# Editing a nanobody against a DUF488 domain-containing protein

The target was a DUF488 domain-containing protein from Cyanobacteriota.

Target sequence, possibly one domain of the protein: MLTSYYAVTPPETPGAICISRGMPHRTRYRRYWPLAPGKWFKSVSRATYLSRYRTILDALDPERVWAELYELAAGAEPILLCFESPQGFCHRRLAARWLASNLGVTVPEGRLENGRRITVAPW

Starting nanobody, numbered sequentially rather than by an antibody scheme: QVQLVESGGGLVQAGDSLRLSCAASGRTDNILFLGWFRQAPGKERERVASIFVRGGRTDYADSVKGRFTISRDNAKRTLYLQMNTLKPEDTAVYYCAAVDRGSHWYWGQGTQVTVSS

Co-folded model of the target and the binder:
Amino acid sequence: MLTSYYAVTPPETPGAICISRGMPHRTRYRRYWPLAPGKWFKSVSRATYLSRYRTILDALDPERVWAELYELAAGAEPILLCFESPQGFCHRRLAARWLASNLGVTVPEGRLENGRRITVAPW
Amino acid sequence: QVQLVESGGGLVQAGDSLRLSCAASGRTDNILFLGWFRQAPGKERERVASIFVRGGRTDYADSVKGRFTISRDNAKRTLYLQMNTLKPEDTAVYYCAAVDRGSHWYWGQGTQVTVSS
Repeated sequence: MLTSYYAVTPPETPGAICISRGMPHRTRYRRYWPLAPGKWFKSVSRATYLSRYRTILDALDPERVWAELYELAAGAEPILLCFESPQGFCHRRLAARWLASNLGVTVPEGRLENGRRITVAPW
Repeated sequence: QVQLVESGGGLVQAGDSLRLSCAASGRTDNILFLGWFRQAPGKERERVASIFVRGGRTDYADSVKGRFTISRDNAKRTLYLQMNTLKPEDTAVYYCAAVDRGSHWYWGQGTQVTVSS
């Protein structure tokens, strides 16, 4: 399981999963709504965003989220996607850290190249 | 590296029972998550049942709840799927899957299950 962003992840990438509220124009990624931020995501401060997203994660079951993401990936490696580059603020880093702390796994930032994992950040 | 080998598939009639087995070998001490997936012709691979190694928590697809049971035998390094009250829509290739703590995904070769009406 990886985190990544749309600019480096074509829609046909196996295991590509949208966890943002929107996706790039004229694209069709598989979507996992439980990890998306609420409708408030454009209209709040970063401090309020972090607080509200933590509330979303606190209401989720990490083992169920894990199982559902692997189901949605349909035999490919799950790649959790948002818009922001790795240097930008994005909830995908919070989701990755939440899975890692609760399950004892690694969910790095990266991409697949020729079926090989390329790690950019360990989060 | 983990090797997974499925067995126990076959041709059965609707209402029959069947038990699938998955033998695991290699570096199995790092496995976090085990599951059964299935793929019918022209369809995507779907999760059927899963189990977390720690705590033994199970989860099932709605279409198989109450009919299928996932279990494991740690001593034999074997994952099982007990399939009761089989229906024609259960016809698929069934795959054993594992995920390690590095979040790497491993697959068996699959076993065919065919349920005739």

All structures and changes in binding were predicted by computer, not measured in the laboratory.

## F52L and R57Y

The first variant combined F52L and R57Y in CDR2 and was predicted to bind far worse than the starting nanobody, which remained the working design. Binder Phe52 had rested against target Glu63 and Trp66. Binder Arg57 had formed a salt bridge with target Asp61 and touched Glu63, although it also lay near the target's positive Arg64. The variant could not be placed reliably on the target, so its new contacts were unknown. Losing the aromatic ring, the charge or both could have been responsible.

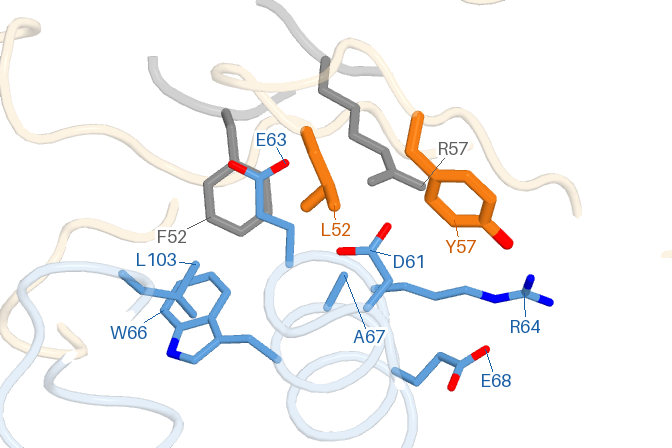
F52L and R57Y, with old side chains in gray, new ones in orange and target residues, including Asp61, Glu63 and Trp66, in blue. Only one of the repeated predictions is pictured each time, with dashes for its possible hydrogen bonds; the description keeps to bonds found in a majority of the models.

## R57K and S103R

With R57K in CDR2 and S103R in CDR3, predicted binding was far worse. Binder Ser103 had nestled against target Met1 and Trp66, using its hydroxyl and backbone to make hydrogen bonds involving Met1, Tyr70, Thr106 and Arg117. No dependable complex emerged after the edits. Arginine may have crowded the serine's site, but lysine at position 57, which kept the charge with a shorter reach, could also have contributed.

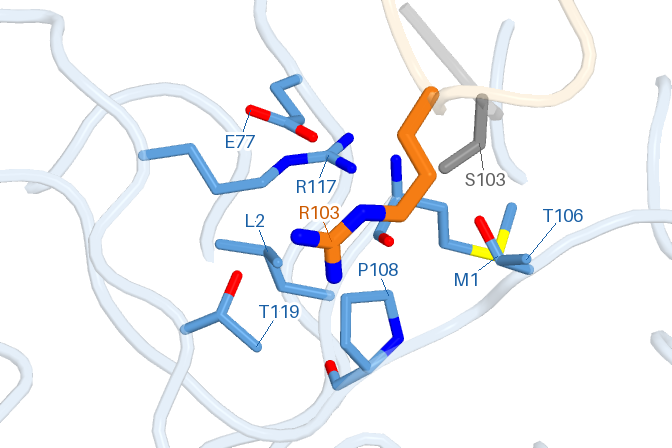
S103R superimposed on the earlier design's pose, near target Met1, Thr106 and Arg117.

## S103T

The single CDR3 edit S103T was predicted to make the nanobody bind far worse. Threonine retained a hydroxyl like the one that had bonded to target Met1, Thr106 and Arg117, but added a methyl group beside it. That branch may have been awkward in such close surroundings, though the modelled complex was too uncertain to show this.

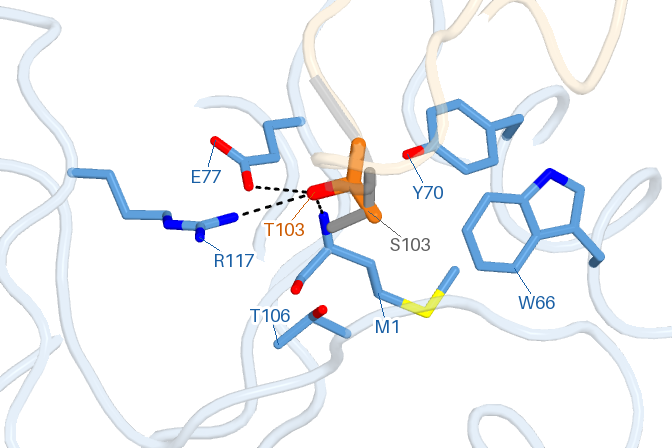
S103T among target Met1, Trp66, Tyr70, Thr106 and Arg117.

## R57S

A variant carrying only R57S was predicted to bind far worse, and its position on the target was unresolved. A short, neutral serine could not reproduce the salt bridge to target Asp61. The result suggested that the acidic patch of Asp61 and Glu63 favored a long, positive side chain despite the nearby target Arg64.

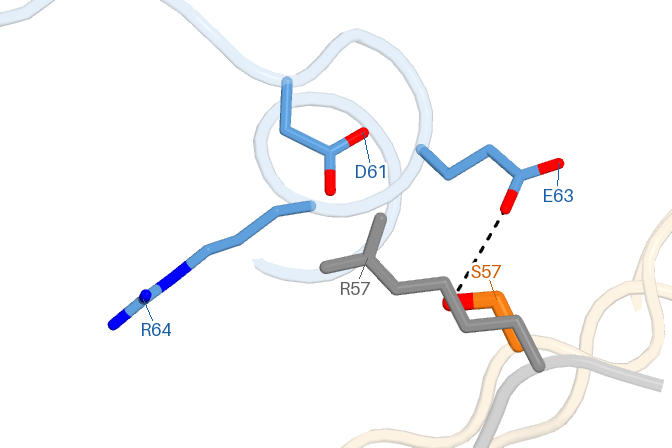
R57S beside target Asp61, Glu63 and Arg64.

## H104Y

The CDR3 edit H104Y gave far worse predicted binding. Binder His104 had only grazed target Arg117, and the tyrosine variant had no reliable placement. So slight a contact did not explain so large a loss.

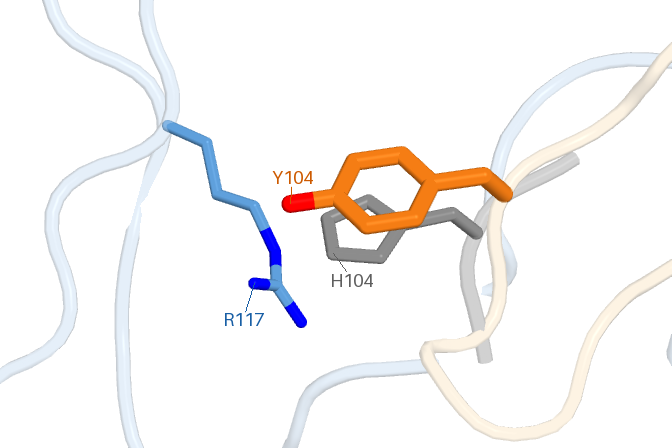
H104Y next to target Arg117.

## L32V

With L32V in CDR1, the nanobody was predicted to bind better, and this variant became the working design. Valine kept the hydrophobic contact that leucine had made with target Val105, while binder Arg57 gained a salt bridge to target Glu63. The shorter side chain may have let the binder settle a little differently, improving a contact in another loop.

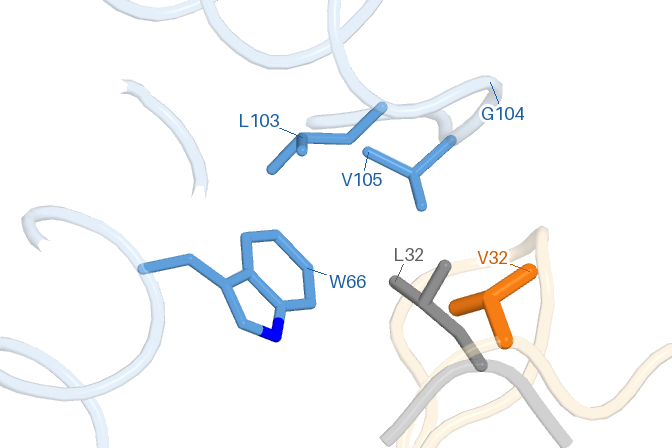
L32V with target Trp66, Leu103, Gly104 and Val105.

## R54S

R54S in CDR2 left predicted binding about the same as that of the working design and was not carried forward. Binder Arg54 had donated a hydrogen bond to the backbone of target Asn102, whereas serine merely brushed target Glu63. Elsewhere, binder Trp105 gained a hydrogen bond to the backbone of target Ala76. The arginine's bond therefore appeared either dispensable or readily offset.

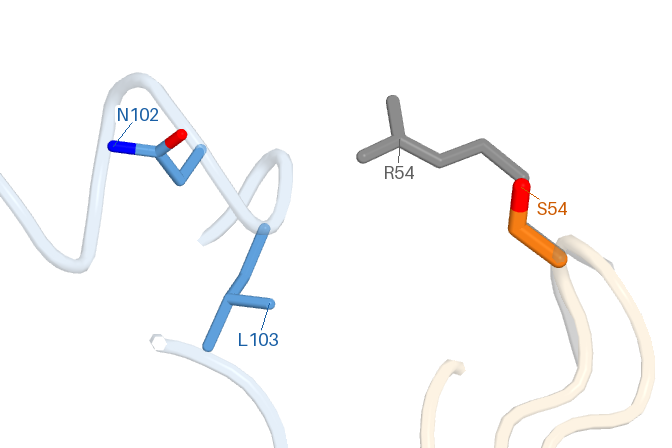
R54S near target Asn102 and Leu103.

## H104I

The H104I variant was predicted to bind far worse. In the working design, binder His104 lay against target Arg117; with isoleucine, no trustworthy arrangement was found. The edit replaced a flat, polar ring with a branched hydrocarbon, but the contacts did not reveal why this was so costly here.

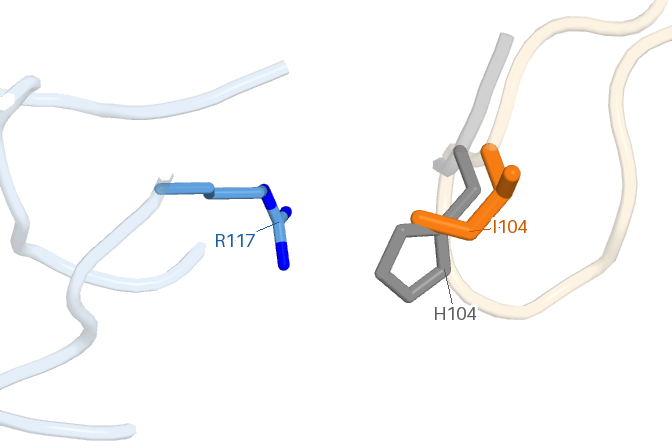
H104I beside target Arg117.

## R57S and S103T

Together, R57S and S103T were predicted to make binding worse. Binder Ser57 made a hydrogen bond to target Glu63 in place of the salt bridges to Asp61 and Glu63. Binder Thr103 kept most of the serine's contacts and also reached target Val105, but its backbone no longer bonded to target Tyr70. Binder His104 also lost its packing against target Arg117.

Weaker charge pairing and a disturbed CDR3 were both plausible causes. Each edit alone had caused a larger loss, but in the starting nanobody, before L32V, so the comparisons were not equivalent.

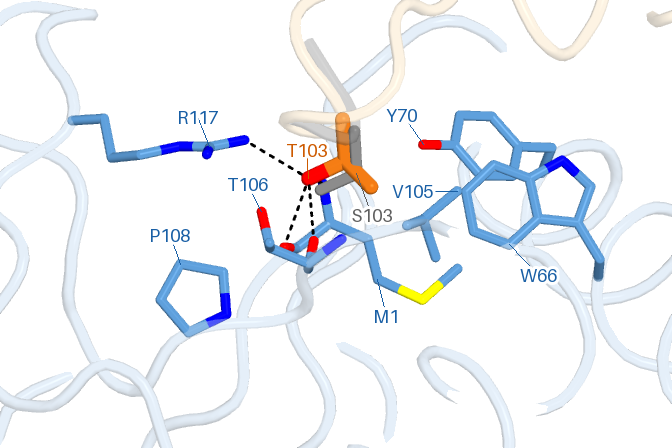
S103T amid target Met1, Trp66, Tyr70, Val105 and Arg117.

## S103V

Predicted binding became far worse with S103V, and no convincing complex formed. Valine had roughly the shape of threonine but no hydroxyl to bond with target Arg117 or the backbones of Met1 and Thr106. Both the added branch and the missing polar group probably counted against it.

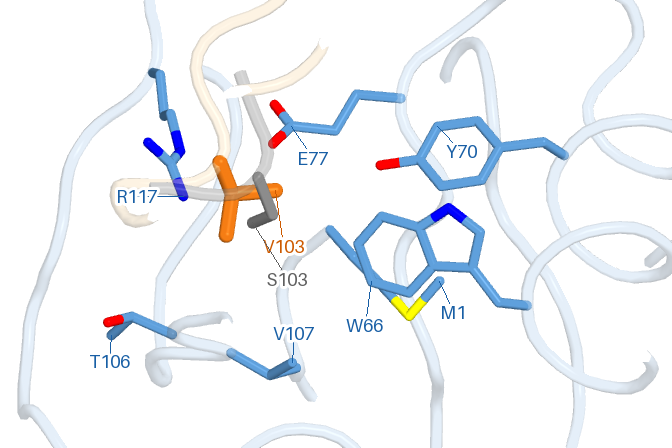
S103V with target Met1, Trp66, Thr106 and Arg117.

## R54Q and S103R

The variant pairing R54Q with S103R was predicted to bind far worse. Its contacts could not be assigned, but the edits removed the binder arginine that had bonded to target Asn102 and the serine tucked against target Met1. Because position 54 had tolerated serine, bulk at position 103 was the likelier cause, although neither edit was tested alone.

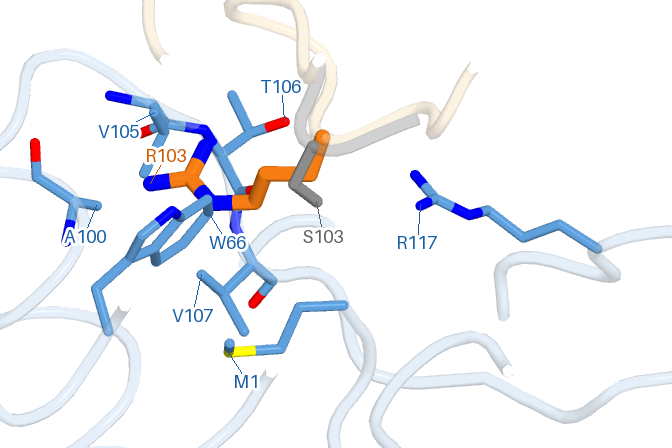
S103R overlaid on the earlier design's pose, with target Met1, Trp66, Val105 and Thr106.

## F52R and S103H

Combining F52R with S103H led to far worse predicted binding. Binder Phe52 had contacted target Glu63, Trp66 and Leu103, so arginine brought a charge to a partly hydrophobic surface. Histidine introduced a ring where the small binder Ser103 had fitted. Either mismatch might have explained why the variant found no clear position on the target.

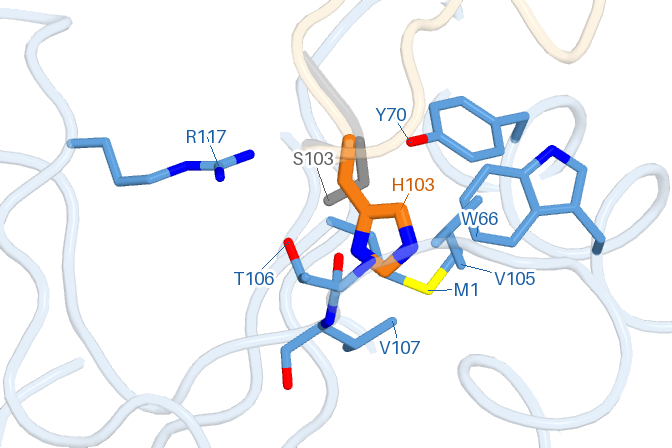
S103H mapped onto the earlier design's pose, near target Met1, Trp66, Tyr70 and Thr106.

## H104I and W105L

With the adjacent CDR3 edits H104I and W105L, the nanobody was predicted to bind far better, and both joined L32V in the working design. Binder Ile104 still lay against target Arg117. Binder Leu105 kept the contact with target Tyr70 but gave up the tryptophan's hydrogen bond to the backbone of target Gly75.

New packing appeared elsewhere: binder Phe33 in CDR1 and Phe37 in the framework met target Tyr70, and framework Arg45 met target Gly75. Meanwhile, binder Ser103 lost its side-chain hydrogen bond to target Met1 and its backbone bonds to Tyr70 and Arg117.

The smaller leucine may have allowed the body of the nanobody to approach more closely, with broader packing outweighing the lost bonds. Since H104I alone had been strongly unfavorable in the same background, W105L made the difference when Ile104 was present. Whether it would have helped alone remained unknown.

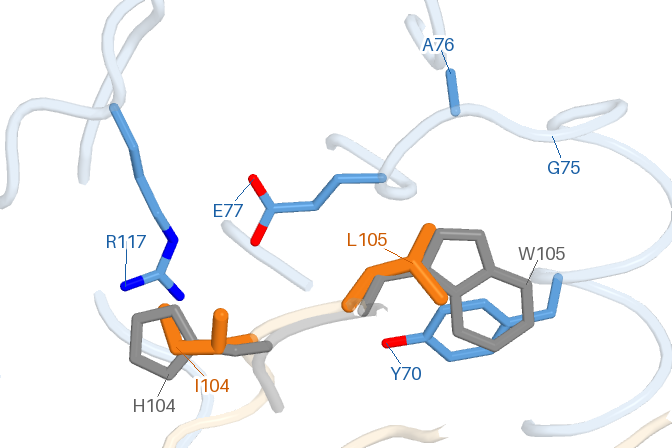
H104I and W105L with target Tyr70, Gly75, Ala76 and Arg117.

## F52Q and R57A

Relative to the new working design, F52Q with R57A was predicted to bind far worse. Glutamine replaced the binder ring that had met target Trp66 and Leu103, and alanine could not form salt bridges with target Asp61 and Glu63. Both losses were plausible causes, but they came together and left no reliable structure to inspect.

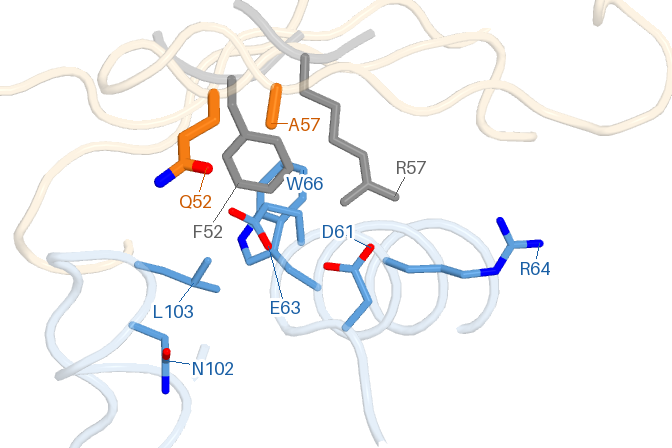
F52Q and R57A near target Asp61, Glu63, Trp66 and Leu103.

## F33R and R57K

F33R and R57K produced a variant predicted to bind far worse. Binder Phe33 had lain against target Trp66, Ala67 and Tyr70, a largely nonpolar helical surface that probably suited a charged arginine poorly. The new contacts were uncertain, and lysine at position 57 might also have paired less well with the target's acidic patch.

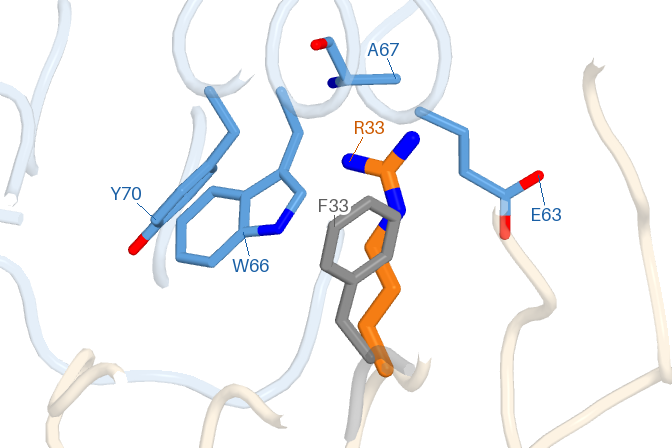
F33R placed on the earlier design's pose, beside target Glu63, Trp66, Ala67 and Tyr70.

## S50R and S103D

The nanobody bearing S50R in CDR2 and S103D in CDR3 was predicted to bind far worse, and neither edit was kept. Binder Ser50 had only just reached target Ala67, and there may have been no room for arginine. Aspartate at position 103 would ordinarily be unable to donate the serine's hydrogen bond to the backbone of target Thr106. With no well-defined complex, both explanations remained tentative.

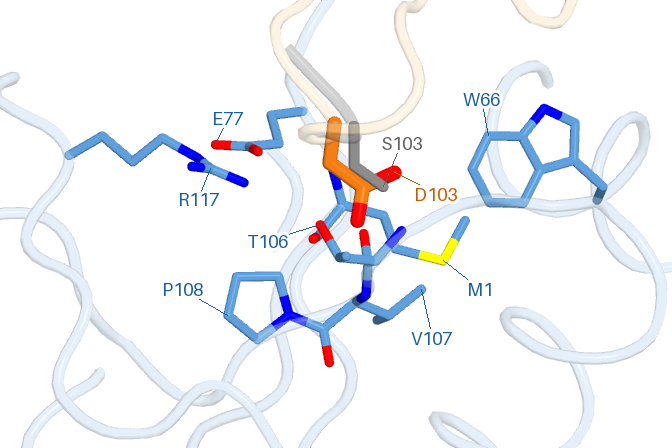
S103D superimposed on the earlier design's pose, with target Met1, Glu77, Thr106 and Arg117.

## The final design and what the target favored

The best design carried L32V, H104I and W105L. It was predicted to bind far better than the starting nanobody, with a confidently modelled interface.

Final sequence: QVQLVESGGGLVQAGDSLRLSCAASGRTDNIVFLGWFRQAPGKERERVASIFVRGGRTDYADSVKGRFTISRDNAKRTLYLQMNTLKPEDTAVYYCAAVDRGSILYWGQGTQVTVSS

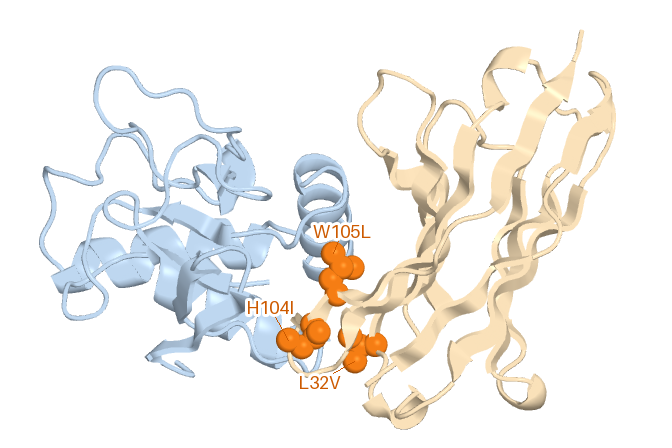
The whole final complex, with the target in pale blue, the binder in pale orange and side chains that differ from the start as orange spheres.

The predictions favored a hydrophobic center, with binder Phe33, Phe37, Phe52, Val99 and Leu105 covering the region around target Trp66 and Tyr70, and binder Val32 against target Val105. Complementary charges surrounded it: binder Arg57 paired with target Asp61 and Glu63, binder Glu44 with target Arg30, and binder Arg47 with target Glu71. Binder Arg45 and Trp107 contacted target Gly75, though none of the framework positions was edited.

In CDR3, the models favored a small, unbranched serine at position 103, within a stretch whose backbone bonded to target Met1, Thr106 and Arg117. Ile104 was favored only alongside Leu105, whereas position 54 in CDR2 tolerated serine. The predictions argued against enlarging Ser103, replacing Arg57 or changing His104 alone to tyrosine or isoleucine. On the weaker evidence of paired edits, they also discouraged removing the aromatic rings at positions 33 and 52.